Biochemist: The target is the PGDYG protein from Pseudomonadota: MPMLADIDLRSDPAAAFYLKHEVVDVVFATEPGELISREGPNRYQPGDALITSRGGDRWCVSRDRFDPKYEAVPPLAHGQDGAYRNKPIPVLAREMHEAFSIARSAGGDVLHGKPGDWLMQYAPGDYGITERARFEQVYRPLQD

The starting antibody Fv, numbered sequentially along each chain, is: VH: QITLKESGPTLVKPTQTLTLTCTVSGFLPTLYKDHWIRQPPGKALEWLGVIDNKGDTTYNAAFMSRLTITKDNSKNQVVLTMNNMDPVDTATYYCARQEGHYSNLDYWGQGTLVTVSS VL: DIQMTQSPSSLSASVGDRVTITCKASQDIYFFLAWYQQKPGKAPKLLIYDADTRETGVPDRFSGSGYGTDFTFTISSLQPEDIATYFCQQNPRKTFTFGQGTKLEIK

Structure prediction before any mutation:
Amino acid sequence: MPMLADIDLRSDPAAAFYLKHEVVDVVFATEPGELISREGPNRYQPGDALITSRGGDRWCVSRDRFDPKYEAVPPLAHGQDGAYRNKPIPVLAREMHEAFSIARSAGGDVLHGKPGDWLMQYAPGDYGITERARFEQVYRPLQD
Amino acid sequence: QITLKESGPTLVKPTQTLTLTCTVSGFLPTLYKDHWIRQPPGKALEWLGVIDNKGDTTYNAAFMSRLTITKDNSKNQVVLTMNNMDPVDTATYYCARQEGHYSNLDYWGQGTLVTVSS
Amino acid sequence: DIQMTQSPSSLSASVGDRVTITCKASQDIYFFLAWYQQKPGKAPKLLIYDADTRETGVPDRFSGSGYGTDFTFTISSLQPEDIATYFCQQNPRKTFTFGQGTKLEIK
């Protein structure tokens, strides 16, 4: 299992830019509370965005972190409960055909990929792995 | 290290054809594209066109009717040909190299001033 | 065609000043924007790419920000060697477009 080093997808001919196209359901909290995420209990305050993915995953985001990262799906106005999507931020990605390892960042955790996983480059030195099924569900190629 | 150098005539008469050659030294083995850019004195940079390592070209629409970019990989040269020169085409002409498909213009030649006058 | 508009076209500042230059794209270019420095008599040099990422060897005082159509380039503390014209440029997906440049002088 090779440990990848000195990776830059900008020069990789198998890489391209992709946009995340995920629509989530958002309810803005009116009371303090707690919800159960995949990572455990998350506490929230009035005004926080309570997010549910189409796959049933839940999490919460403070309003000041939510507003710059999400936009309402028309005809919804921002701030109303309903459907939202991530603002389109291009990310470099390529499909990997063999098992691999890569450090998430300098000094960060080592990530382990399987054949069929997608290697993501969010910035120079900032990597992630998205499994094939998830990638195909939420990412689309950036069209010119 | 990669260096680029533009060469060719410094004076051209109106209606003549300009031919400039960019010679590249210190070649990297990665994917690359070579660009021509010009800058009229005291004015903005104007992108003219690009040629990739396979010889495929894309040109600025404003110049494409009179512009040709070619390359000779055996000599590490990229050639700009621009027909029907006019005094408004007086500019410093640069070649520049882009590494990879999504990189920027990392390497520039020093430029050559071409004056178009009678 | 994407038009890139820089402001201001020129400015004067003192050593140690914070300098800000803006660039506006006529269409959404996401983060595909670069900043170049051109010293008198020299070819342009890449400083910032992808709106906010500093090229290797570029001093920390140079930074960029922005997304979509509005972009900002900042010199946090102006140095005498920063006398230059600065250009923004949308990154190549198909074609290149440069801003008209900002000439920076020291008072």

Structural biologist: All structures and binding effects here are computed, not measured.

Biochemist: Would VH S103D with VL T95R hurt how this antibody sticks to the target?

Structural biologist: No, the pair should help, actually. VH position 103 trades a faint contact with target Arg10 for one with Phe17, while VL position 95 has no steady contact either way. VH Tyr102 leaves target Ala16, Phe17 and Leu92, and VH His101 now rests against target Arg10 and hydrogen-bonds to the backbone of Asp12 and Ala15. That rearrangement of CDR-H3 may explain the gain, though neither change can be credited alone. Both enter the baseline.

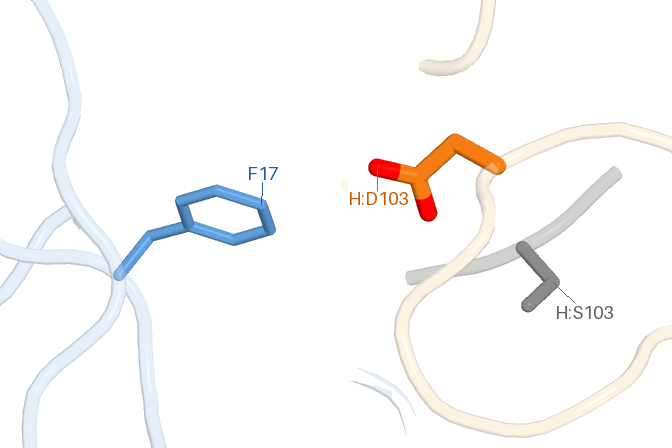
VH S103D near target Phe17, with the old binder overlaid on the new pose, the old side chain gray, the new orange and the target blue. Throughout, dashed lines are the polar contacts of just the one model drawn; the text counts only contacts that most of the models share.

Biochemist: Is VL P92A/R93T a gain or a loss for binding?

Structural biologist: A large predicted loss, so the baseline stays. VL Pro92 has no steady contact, but VL Arg93 lies against target Leu142, Gln143 and Asp144. Threonine lacks its reach and positive charge, and removing proline may loosen CDR-L3. The variant cannot be placed reliably, so both explanations are inferences.

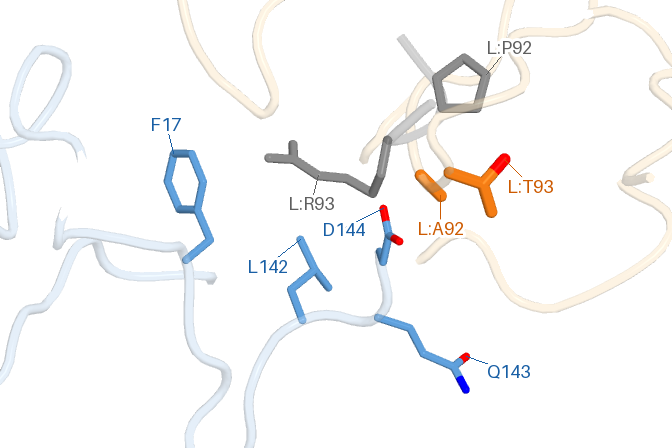
VL P92A/R93T with target Phe17, Leu142, Gln143 and Asp144.

Biochemist: Does VH Y102E/D103Y bind less or more avidly than the baseline?

Structural biologist: Far less avidly, by prediction, with no dependable binding arrangement. In the baseline, VH Tyr102 hydrogen-bonds to target Asp8 and leans on Arg10, while VH Asp103 grazes target Phe17. Glutamate might be repelled by that target aspartate, and tyrosine at 103 might crowd the loop.

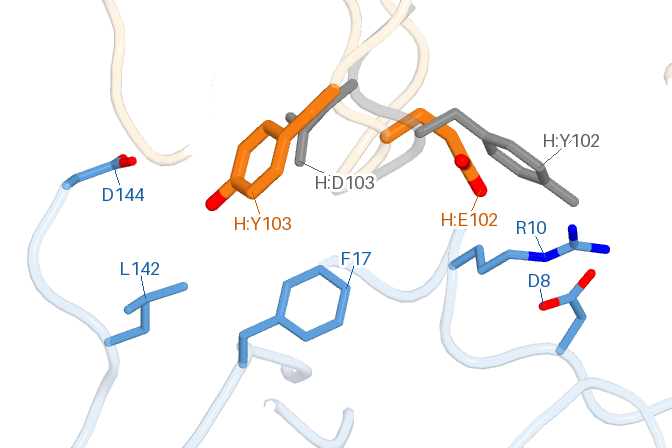
VH Y102E/D103Y with target residues including Asp8, Arg10 and Phe17.

Biochemist: Is VL N91G deleterious to binding?

Structural biologist: No, it is predicted to be advantageous, and it joins the baseline. Neither residue contacts the target steadily, although VH Leu31 gains a contact with target Pro13. Glycine may let CDR-L3 settle differently, but the local contacts offer no explanation.

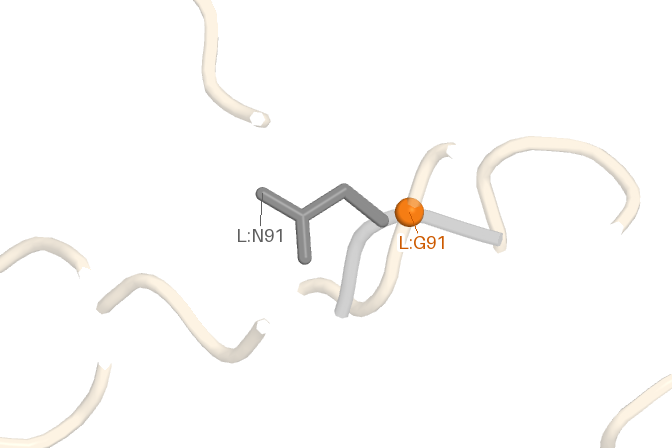
VL N91G, with no target residue near enough to draw.

Biochemist: Would VH H101A with VL F31L hurt binding?

Structural biologist: Yes, it's predicted to hurt badly. VH His101 sits against target Arg10, Ala15 and Leu92. Its backbone hydrogen-bonds to that of Arg10, and its ring to the backbone of Asp12 and Ala15. VL Phe31 covers target Phe17 and Pro90. Alanine cannot supply the ring's hydrogen bonds, and leucine lacks a flat aromatic face. Either could matter, and the variant's placement is uncertain.

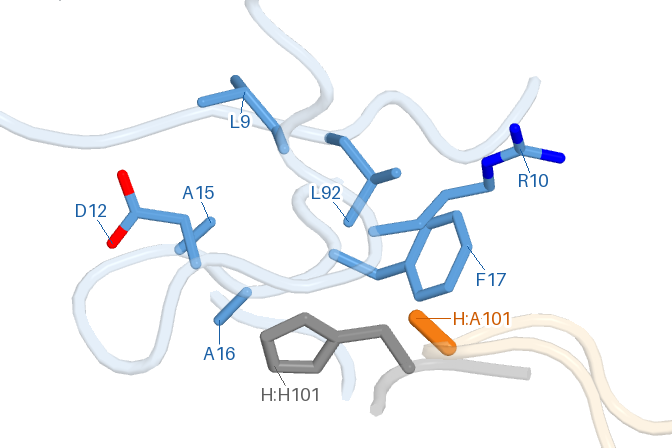
VH H101A with target residues including Arg10, Asp12, Ala15 and Leu92.

Biochemist: Is VL P92N/R93T a gain or a loss?

Structural biologist: Seemingly a heavy loss, with no reliable modelled complex. In this baseline, VL Pro92 only brushes target Asp144, and VL Arg93 only brushes target Leu142, Gln143 and Asp144. Such light contacts hardly explain the drop, so loop shape or charge may be involved.

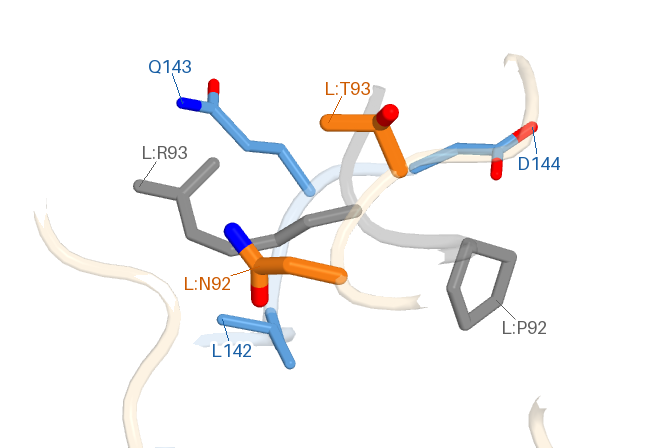
VL P92N/R93T overlaid on the earlier pose, beside target Leu142, Gln143 and Asp144.

Biochemist: Does VH H101P with VL R93T bind less or more avidly?

Structural biologist: It is expected to bind far less avidly, and its position is unresolved. Proline has neither histidine's ring nor a backbone NH, so it probably disrupts the hydrogen bonding to target Arg10, Asp12 and Ala15. VL Arg93 also disappears from beside target Asp144, so the blame cannot be assigned.

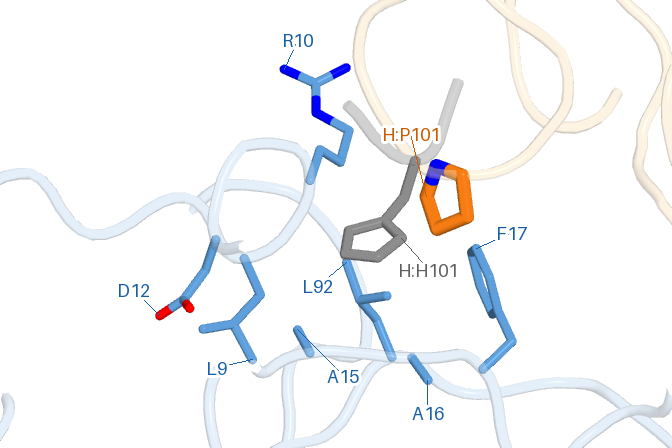
VH H101P with target residues including Arg10, Asp12 and Ala15.

Biochemist: Is VL Y30W/P92D deleterious?

Structural biologist: Yes, severely so in the prediction, which yields no trustworthy arrangement. VL Tyr30 nestles against target Leu19, Pro88, Pro90 and Leu142, a nonpolar patch where tryptophan may fit poorly. Aspartate at VL 92 would also remove proline's rigidity and put negative charge near target Asp144.

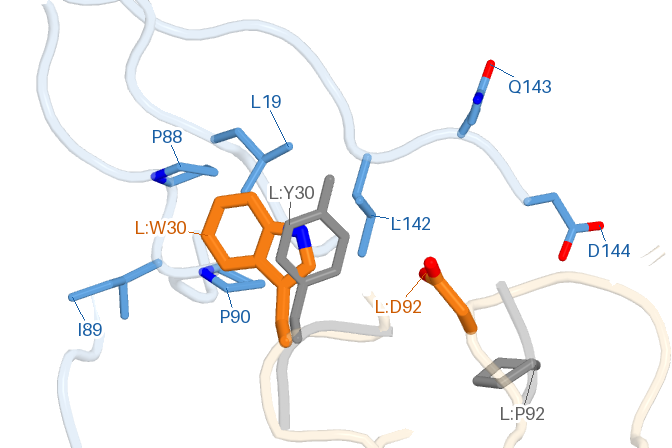
VL Y30W/P92D overlaid on the earlier pose, with target residues including Leu19, Pro88, Pro90, Leu142 and Asp144.

Biochemist: Would VH G100Q with VL Y30L hurt binding?

Structural biologist: Yes, it should hurt a great deal. VH Gly100 just reaches target Arg10, and glutamine could crowd or stiffen the loop there. Leucine at VL 30 stays hydrophobic but may cover less of the patch than tyrosine. Without a credible structure, these remain possibilities.

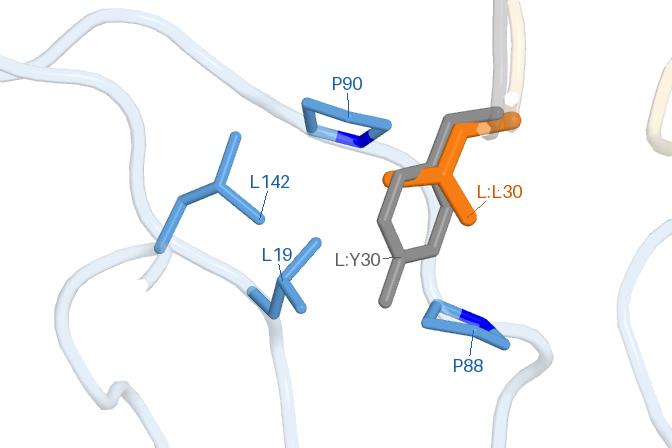
VL Y30L with target Leu19, Pro88, Pro90 and Leu142.

Biochemist: Is VL D52T a gain or a loss?

Structural biologist: Seemingly neither; a predicted wash. This CDR-L2 position makes no steady target contact with either side chain, which probably explains why removing its charge matters little. The baseline keeps aspartate.

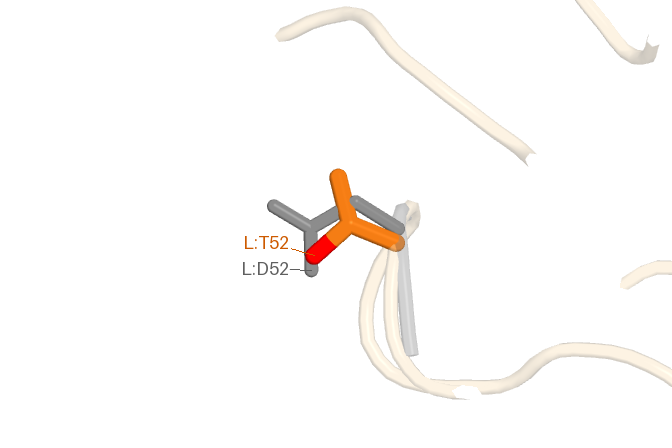
VL D52T, with no target residue within drawing range.

Biochemist: Does VL D50S bind less or more avidly?

Structural biologist: Less avidly, as modelled. VL Asp50 forms a salt bridge with target Arg10, whereas the short, neutral serine makes no lasting contact. VL Tyr49 picks up a hydrogen bond to that arginine, apparently too little to replace the charge pair. The aspartate stays.

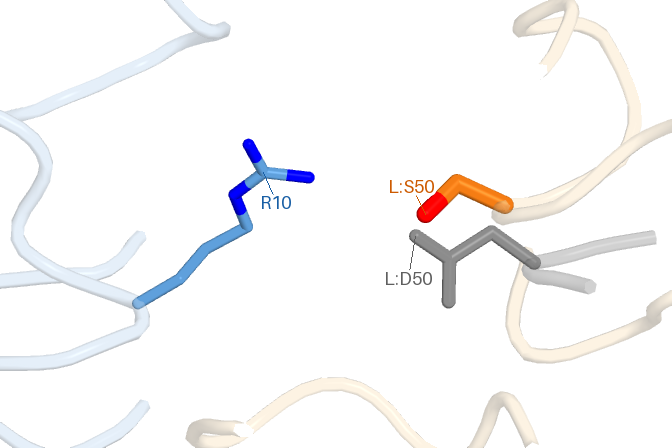
VL D50S with target Arg10.

Biochemist: Is VH Y102M with VL Y30H deleterious?

Structural biologist: Yes, it is predicted to be strongly deleterious, leaving no convincing complex. VH Tyr102 lies against target Arg10, and methionine offers no aromatic ring for that arginine. Histidine at VL 30 is smaller and more polar than tyrosine, which may suit the target's leucines and prolines poorly. The two effects cannot be separated.

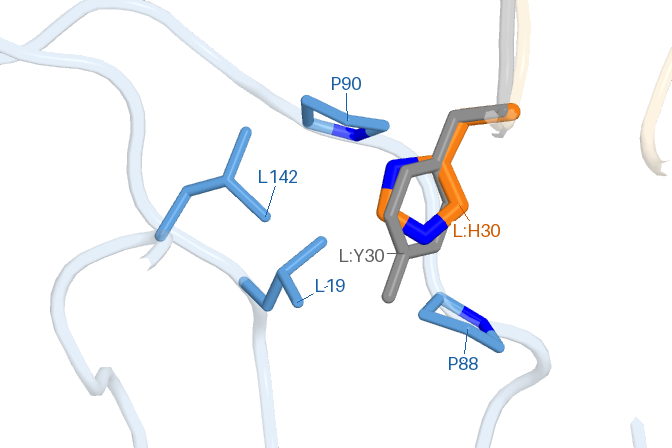
VL Y30H overlaid on the earlier pose, beside target Leu19, Pro88, Pro90 and Leu142.

Biochemist: Would VH T30P hurt binding?

Structural biologist: No, it's predicted to help, and it enters the baseline. Threonine has no steady contact, while proline lightly touches target Ser11 and Pro13. With so little added contact, proline may act by steadying CDR-H1.

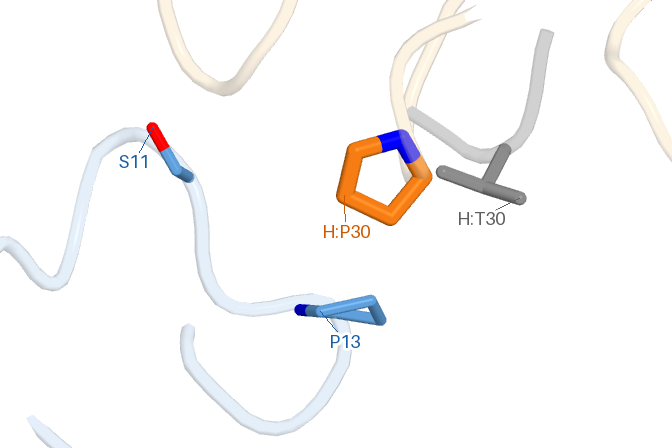
VH T30P with target Ser11 and Pro13.

Biochemist: Is VL Y30L alone a gain or a loss?

Structural biologist: A large computed loss. Tyrosine spans target Leu19, Pro88, Pro90 and Leu142, but leucine keeps only Pro90. VH Leu31 also loses target Pro13, and VH His101 loses a backbone hydrogen bond to target Arg10. Hydrophobicity alone seems insufficient, and tyrosine's reach may help seat the whole Fv.

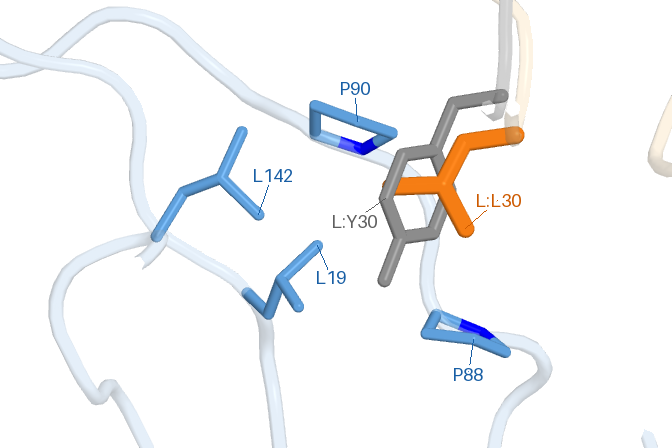
VL Y30L beside target Leu19, Pro88, Pro90 and Leu142.

Biochemist: Which design comes out best overall?

Structural biologist: The one carrying VH T30P/S103D and VL N91G/T95R. It is predicted to bind far better than the start, with moderate confidence in its interface. Its sequence is: VH: QITLKESGPTLVKPTQTLTLTCTVSGFLPPLYKDHWIRQPPGKALEWLGVIDNKGDTTYNAAFMSRLTITKDNSKNQVVLTMNNMDPVDTATYYCARQEGHYDNLDYWGQGTLVTVSS VL: DIQMTQSPSSLSASVGDRVTITCKASQDIYFFLAWYQQKPGKAPKLLIYDADTRETGVPDRFSGSGYGTDFTFTISSLQPEDIATYFCQQGPRKRFTFGQGTKLEIK

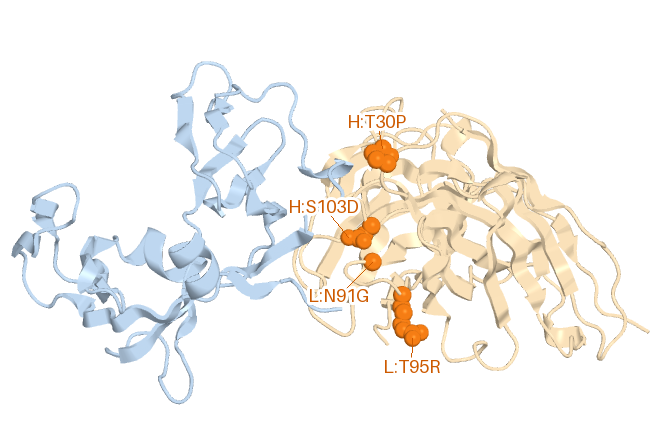
The whole final complex, with the target pale blue, the binder pale orange and side chains that differ from the start as orange spheres.

Biochemist: What does this target want from a binder?

Structural biologist: The predictions favor two anchors. One is aromatic: VL Tyr30 covers target Leu19, Pro88, Pro90 and Leu142, with VL Phe31 and Phe32 against target Phe17 and Pro90, and VL Tyr67 hydrogen-bonding to the backbone of target Pro88. The other surrounds target Arg10, where VL Asp50 supplies negative charge, VH Tyr102 an aromatic face, and VH His101 hydrogen bonds to the nearby target backbone.

Around these, they favor proline at VH 30, beside the contact of VH Leu31 with target Pro13, glycine at VL 91, and VH Asp103 together with VL Arg95. They argue most directly against leucine at VL 30 and serine at VL 50. Replacing VH His101, VH Tyr102, VL Pro92 or VL Arg93 also looks risky, though that evidence comes only from paired changes.